# Shaping a minibinder against a DUF1832 protein

Our target was a DUF1832 domain-containing protein from Bacillaceae: MAGMKLSKNGFEILQRVMAELEMERPDVLRLAFAKGLTESELIQEREKEEMANIDIPVSVIAKGDDIVLIKHLLIDKVQTQINDEALDKLIISCIEQGLEIMNEELNQLTGADSYFFYLLEKHGIA

We started from this 84-residue minibinder: MSKAEKIMEMLKNIMNEKIKKIQKLLPKLKKSGLVNVIAEFIERQAKHPNLKSQENAAFNVILLELIIAVLKRIKKEEEEEEEQ

Co-folded model of the target and the binder:
């Protein structure tokens, strides 16, 4: 099965985040997935849009029993059962939405040094 | 200590706190597919935490925060059912 496709806009954000935070691609994708799943109120399948020439295997996000957890969290979020085709579409939607969230956060911060402290404050301490 | 070392120490502490919070919540909840899968994940994280990098730790912190929110919602729903 081919990997999940990222939109052209999502790919541009991915590259920005990688550069500004000095993070490897898989790490950005995982972080974006977590942010999209956690912070978005609704996860929607995306409409047809221009796609980048990049394939993302699901294993970047989770393997083995961890993918089972992710499926259950997604079922809980969307309140319906999810087949394998829909699972892939929802995972990439989480990534796309998470990248958009991260992009806005980076627009509002004064530099990469502050981003990890921002995450700690937002998700960890308060 | 360096800035990176301080961030990692804070992430470790936060992960441990969230794992402990989830471990306290789980016994209070009815068994379900979701609760069972969360319990298995937390057992793995408690035994073998993924702390290879700041990025992996940050990912886990955010995921654990989601899990806590989900478990609190389930607990609230179960309490409402008991009142009926």
């Amino acid at each position: 099965m081919a990997g999940m496709k990222l939109s052209k806009n999502g790919f541009e954000i991915l590259q920005r985040v990688m550069a500004e935070l000095e993070m490897e691609r898989p790490d950005v994708l995982r972080l974006a997935f977590a942010k999209g799943l956690t912070e978005s109120e609704l996860i929607q399948e995306r409409e047809k849009e221009e796609m980048a020439n990049i394939d993302i295997p699901v294993s970047v996000i989770a393997k083995g029993d961890d993918i089972v957890l992710i499926k259950h969290l997604l079922i809980d979020k969307v309140q319906t059962q999810i087949n394998d085709e829909a699972l892939d579409k929802l995972i990439i939607s989480c990534i796309e939405q998470g990248l958009e969230i991260m992009n806005e956060e980076l627009n509002q911060l004064t530099g990469a040094d502050s981003y990890f402290f921002y995450l700690l404050e937002k998700h960890g301490i308060a | 200590m360096s800035k990176a070392e301080k961030i990692m120490e804070m992430l470790k502490n936060i992960m441990n706190e969230k794992i402990k919070k989830i471990q306290k919540l789980l016994p209070k909840l009815k068994k379900s597919g979701l609760v069972n899968v969360i319990a298995e994940f937390i057992e793995r994280q408690a035994k073998h935490p993924n702390l290879k990098s700041q990025e992996n730790a940050a990912f886990n912190v955010i995921l654990l925060e989601l899990i806590i929110a989900v478990l609190k919602r389930i607990k609230k729903e179960e309490e409402e059912e008991e009142e009926q």

The site was mostly helical. Binder helix 1 lay along the target from D113 to G124. Helix 2 covered target V68, L69 and H72, between the acidic D65 and D66 at one end and D76 at the other. Helix 3 crossed the target from M23 and D27 to L37 and T38, also reaching F116, H123 and D76.

Every structure here, and every gain or loss in binding, came from computation and was never checked by experiment. Each design was made from the best one so far, the incumbent, and compared with it.

## 1. Positions 66 and 73

We began with L to W at position 66 and R to H at position 73, and the design was predicted to bind far worse. The tryptophan kept leucine's contacts with target L37 and T38 and reached on to L73 and K77. The histidine, shorter than arginine and mostly uncharged, lost the salt bridge to target D76. Either change could have done the damage.

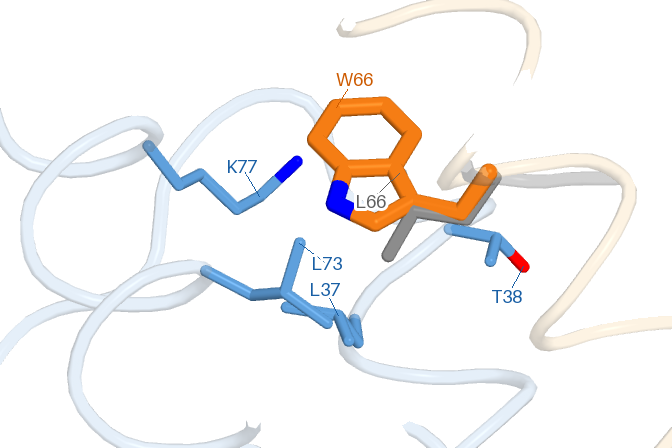
L to W at position 66 is shown near target L37, T38, L73 and K77, with the old side chain gray, the new one orange and the target's residues blue. In every panel, a dashed line is a polar contact in that particular model; some don't hold up in repeat predictions, and the text doesn't count them.

## 2. Positions 18 and 61

With K to S at position 18 and V to A at position 61, we got a poorer predicted binder. Both original residues met target H123, the lysine by a hydrogen bond to its backbone and the valine by packing. Neither replacement kept a steady contact, presumably for lack of reach.

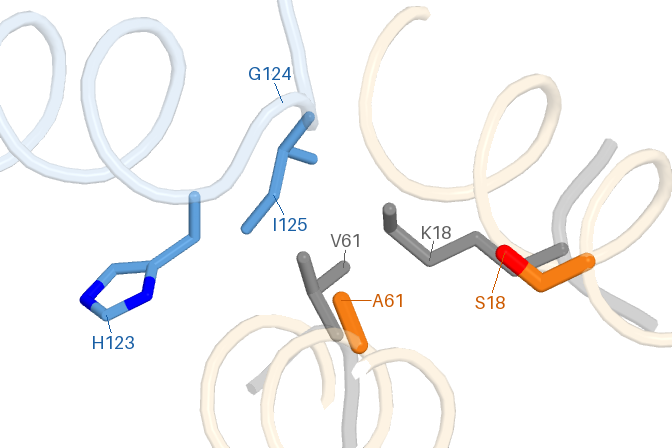
K to S at position 18 and V to A at position 61 appear beside target H123, G124 and I125.

## 3. Positions 56 and 66

Next came N to T at position 56 and L to F at position 66, predicted to bind much more weakly. The asparagine had only grazed target D27 and R30, and threonine made no lasting contact. Phenylalanine added target L73 to L37 and T38, while binder Q54 came away from target F116. As with tryptophan, an aromatic ring may have been too bulky here.

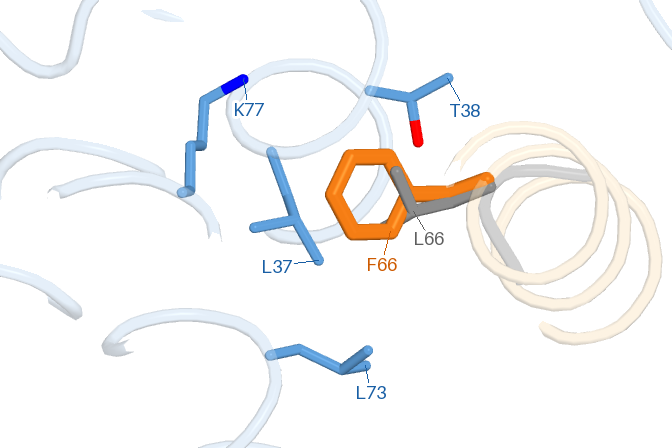
L to F at position 66 is drawn with target L37, T38, L73 and K77.

## 4. Positions 55 and 58

A design carrying E to K at position 55 and A to G at position 58 was predicted to bind worse. The glutamate had rested against target M23, D27 and F116, despite sharing D27's negative charge. Lysine removed that mismatch but merely brushed D27. Glycine gave up alanine's contact with target F116, which binder Q54 also left. Lost packing, or a helix loosened by glycine, may have outweighed the better charge.

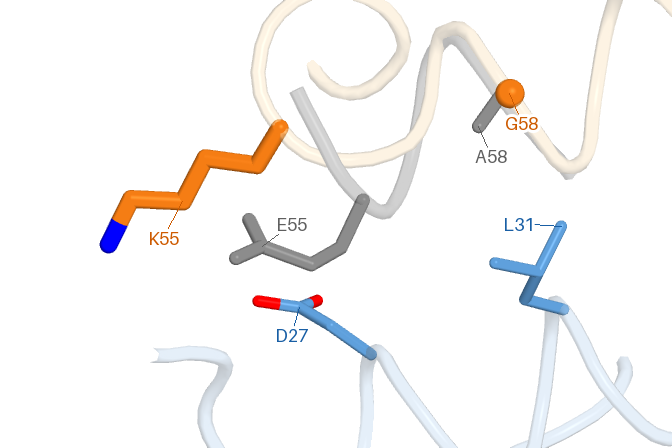
E to K at position 55 and A to G at position 58 are shown near target D27 and L31, with the old binder laid onto the new pose.

## 5. Positions 34 and 61

Pairing L to V at position 34 with V to A at position 61 gave a far poorer predicted binder. The leucine had spanned target H72 and D76, whereas valine reached only H72. Alanine again lost target H123. Design 2 shared that alanine and suffered less, which suggested that shortening binder L34 cost more than shortening K18.

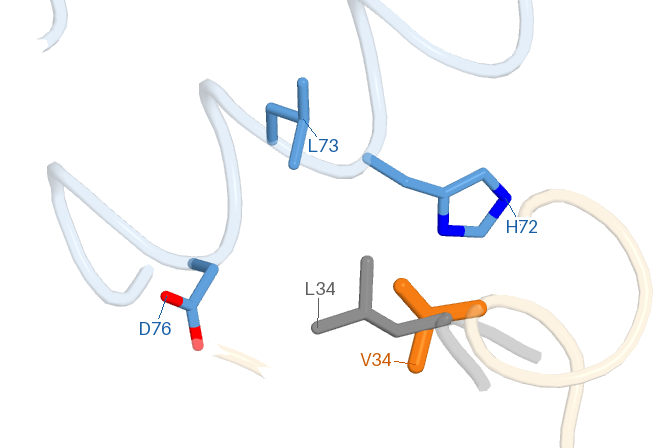
L to V at position 34 appears with target H72, L73 and D76.

## 6. Positions 37 and 55

With V to H at position 37 and E to P at position 55, the design was predicted to bind better. Histidine kept valine's contacts with target V68, L69 and H72. Proline, often tolerated near the start of a helix, still met target M23, D27 and F116, but without a negative charge. Elsewhere, binder L34 gained target L73, and binder I62 gained target K35.

Relieving repulsion while preserving packing was a plausible explanation, though neither change was tried alone. Both went forward in the new incumbent.

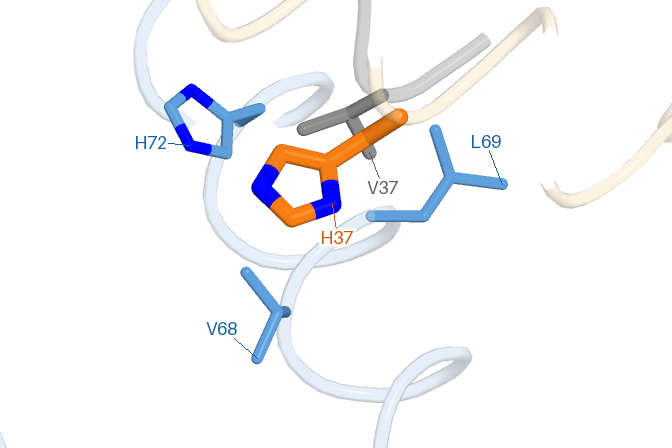
V to H at position 37 is shown against target V68, L69 and H72.

## 7. Positions 34 and 55

Then came L to M at position 34 and P to L at position 55, predicted to bind far worse. Methionine held target H72 but lost L73 and D76. Leucine kept proline's contacts and added target V28 and L31. New polar contacts formed elsewhere, yet binder H37 left target L69, and binder R44 lost its salt bridge to target D65. The gains may have come at the price of seating helix 2 less well.

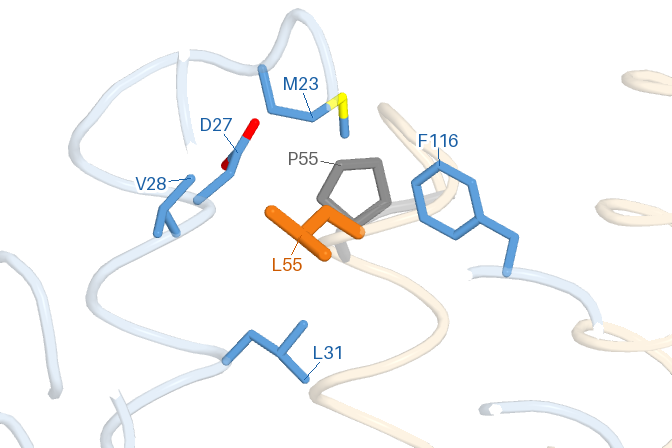
P to L at position 55 is drawn among target M23, D27, V28, L31 and F116.

## 8. Positions 37 and 66

Changing H to N at position 37 and L to V at position 66 produced a poorer predicted binder. Both new residues kept the old neighbours, and asparagine even added a hydrogen bond to the backbone of target L69, so the local contacts did not explain the result. Farther off, binder L34 and I62 lost the contacts they had gained in design 6.

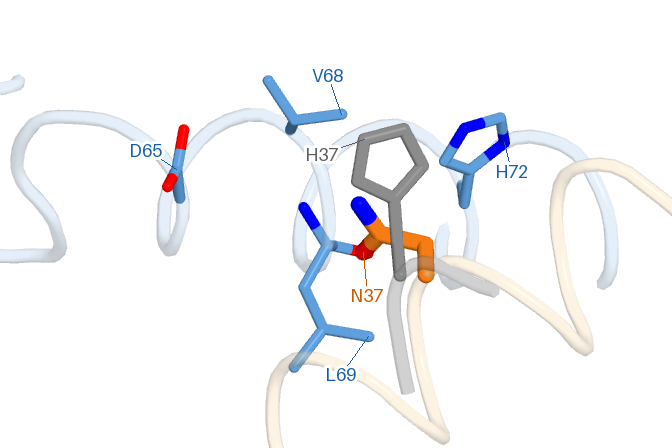
H to N at position 37 appears beside target D65, V68, L69 and H72.

## 9. Positions 3 and 73

The design with K to R at position 3 and R to F at position 73 was predicted to bind much more weakly. It could not be placed reliably on the target, so its contacts were unknown. In the incumbent, binder K3 touched target D113 and binder R73 paired with target D76. Position 3 stayed positive, making the lost charge at position 73 the likelier cause.

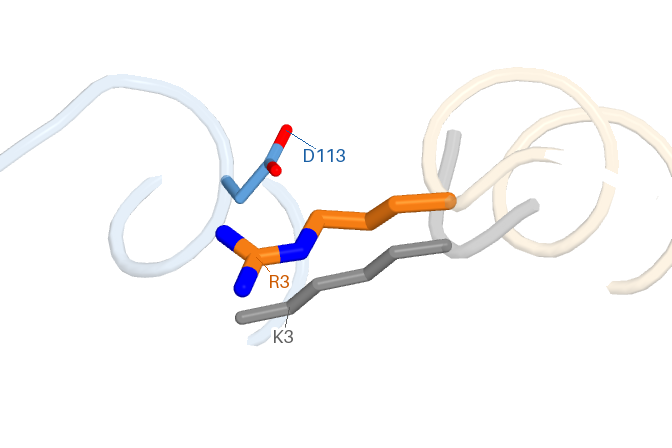
K to R at position 3 is shown near target D113, with the variant laid onto the incumbent's pose.

## 10. Positions 7 and 73

Combining I to R at position 7 with R to N at position 73 gave a much poorer predicted binder. The isoleucine had lain against target D113, F116 and L120; arginine formed a salt bridge with D113 but left L120. Asparagine lost the bridge to target D76, and binder K3, L34 and A58 also shed contacts. The new ion pair apparently could not cover those losses.

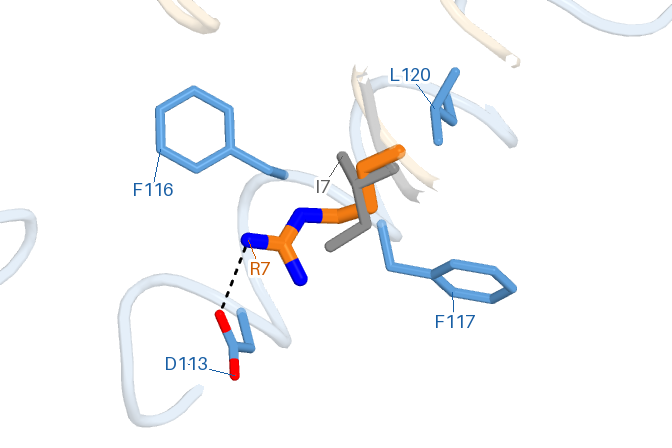
I to R at position 7 is drawn with target D113, F116, F117 and L120.

## 11. Positions 3 and 54

After K to H at position 3 and Q to F at position 54, the design was predicted to bind far worse. Position 3 traded target D113 for F117. Phenylalanine met target F116 as glutamine had, but binder A58 lost that same residue, and binder I7 and I62 lost target D113 and K35 respectively. The rigid ring may have shifted the fit around F116.

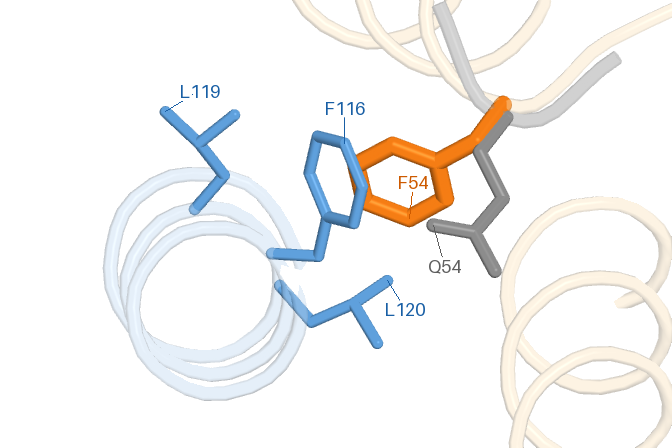
Q to F at position 54 appears with target F116, L119 and L120.

## 12. Positions 17 and 54

Here E to N at position 17 accompanied Q to F at position 54, and the result was predicted to bind far more weakly. Position 17 only skimmed the target's end, at I125 before and A126 after. Binder K3 gained a salt bridge to target D113, but binder I7 and A58 again lost target D113 and F116. The repetition pointed toward the shared phenylalanine, without proving it responsible.

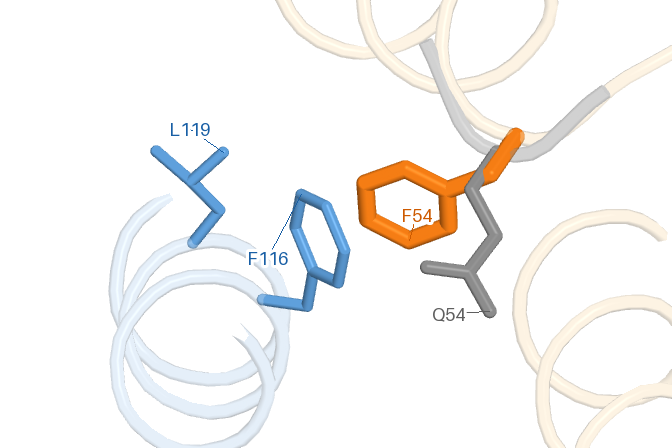
Q to F at position 54 is shown beside target F116 and L119.

## 13. Positions 41 and 73

Changing F to L at position 41 and R to A at position 73 yielded a far poorer predicted binder, with no dependable model of the complex. The phenylalanine had covered target D66 and L69, and leucine offered less surface. Alanine could not replace arginine's salt bridge to target D76. Both losses may have mattered.

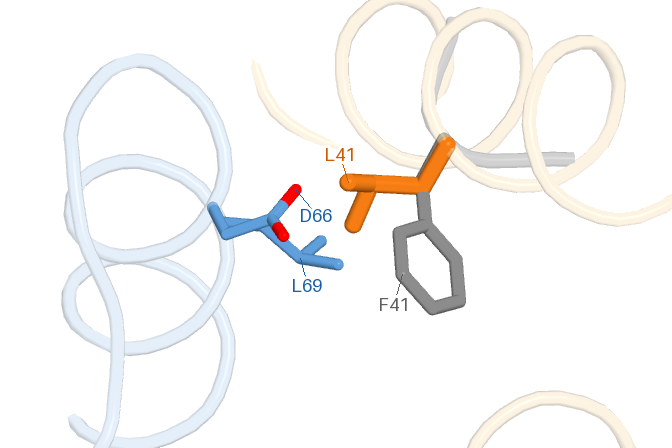
F to L at position 41 is drawn near target D66 and L69, with the variant laid onto the incumbent's pose.

## 14. Positions 3 and 73

With K to H at position 3 and R to H at position 73, the design was predicted to bind much worse, and its placement was uncertain. Positive side chains beside target D113 and D76 had become shorter, largely neutral rings, which probably suited those acidic residues less well.

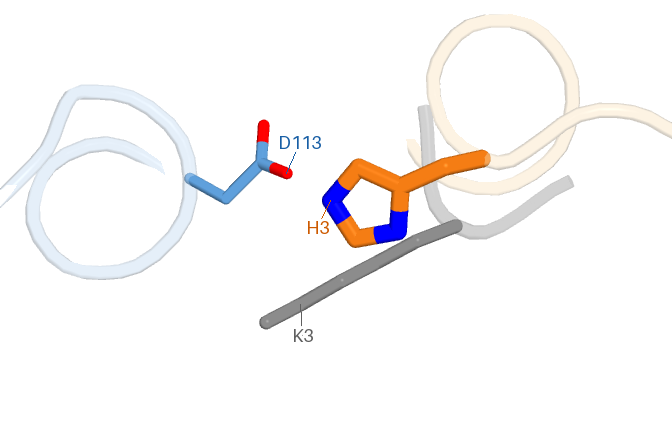
K to H at position 3 appears near target D113, with the variant laid onto the incumbent's pose.

## 15. Positions 14 and 33

Pairing I to S at position 14 with G to V at position 33 gave a better predicted binder. Serine stayed against target G124 and added a hydrogen bond to its backbone, something isoleucine's side chain could not offer. Valine settled against target H72, which glycine had hardly reached. Binder K18 also gained target G124, while binder I62 lost target K35. Either change or both could have helped, and this design became the incumbent.

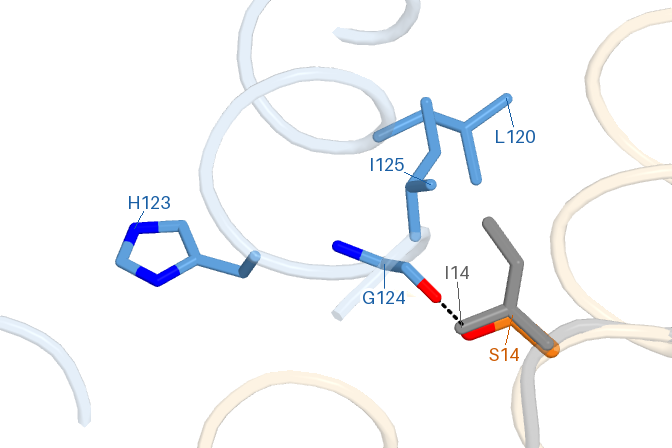
I to S at position 14 is shown with target L120, H123, G124 and I125.

## 16. Positions 56 and 58

A design with N to F at position 56 and A to R at position 58 was predicted to bind much more weakly, and no trustworthy arrangement emerged. The asparagine had made no steady contact, while the alanine had nestled against target F116. A long, charged arginine may not have fitted that hydrophobic spot, though the phenylalanine could also have contributed.

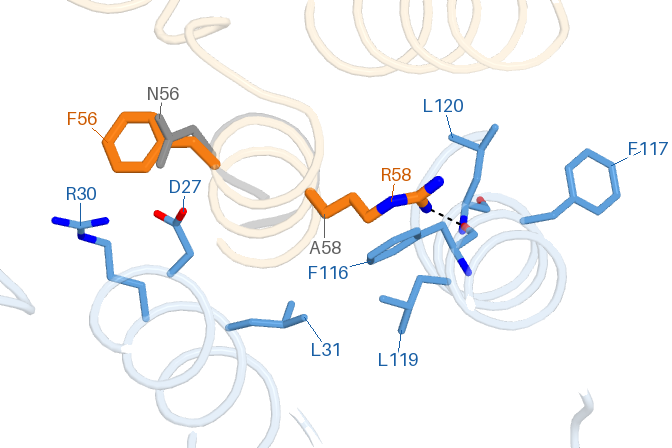
A to R at position 58 and N to F at position 56 are drawn with target D27, R30, L31, F116, F117, L119 and L120.

## What the predictions favored

Design 15 was the best overall, predicted to bind far better than the start. It carried I to S at position 14, G to V at position 33, V to H at position 37 and E to P at position 55.

Its sequence was: MSKAEKIMEMLKNSMNEKIKKIQKLLPKLKKSVLVNHIAEFIERQAKHPNLKSQPNAAFNVILLELIIAVLKRIKKEEEEEEEQ

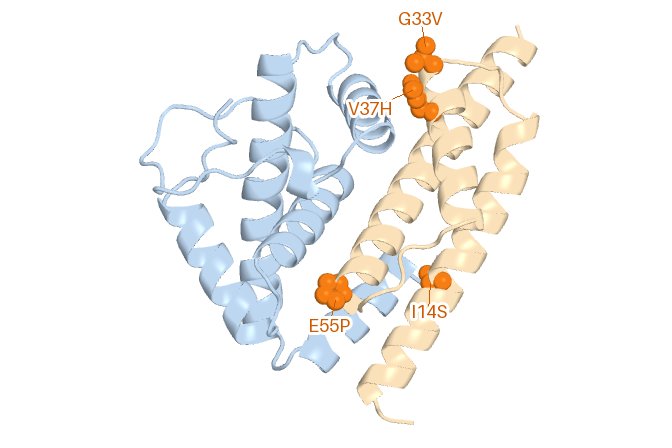
The whole final complex is shown with the target pale blue, the binder pale orange and the side chains that differ from the start as orange spheres.

Because the changes came in pairs, each positional lesson remained an inference. The predictions favored long, positive binder side chains facing the target's acids: K3 by target D113, R44 by D65 and D66, and R73 by D76. Every design that replaced binder R73 was a far poorer predicted binder.

Between those charges, they favored hydrophobic side chains of fitting size: binder I7, M10 and L11 along target F116 to L120, V33 and L34 by target H72, F41 by target L69, a small A58 by target F116, and F59, V61, I62 and L66 along binder helix 3. At the target's H123 and G124 backbone, they favored hydrogen-bond donors, binder K18 and S14. Binder H37 suited the patch around target V68, together with a compact, neutral P55 beside target D27.

The things to avoid were aromatic rings at binder positions 54 and 66, shorter side chains at 18, 34 and 61, glycine or arginine at 58, and any added contact that came at the expense of those already in place.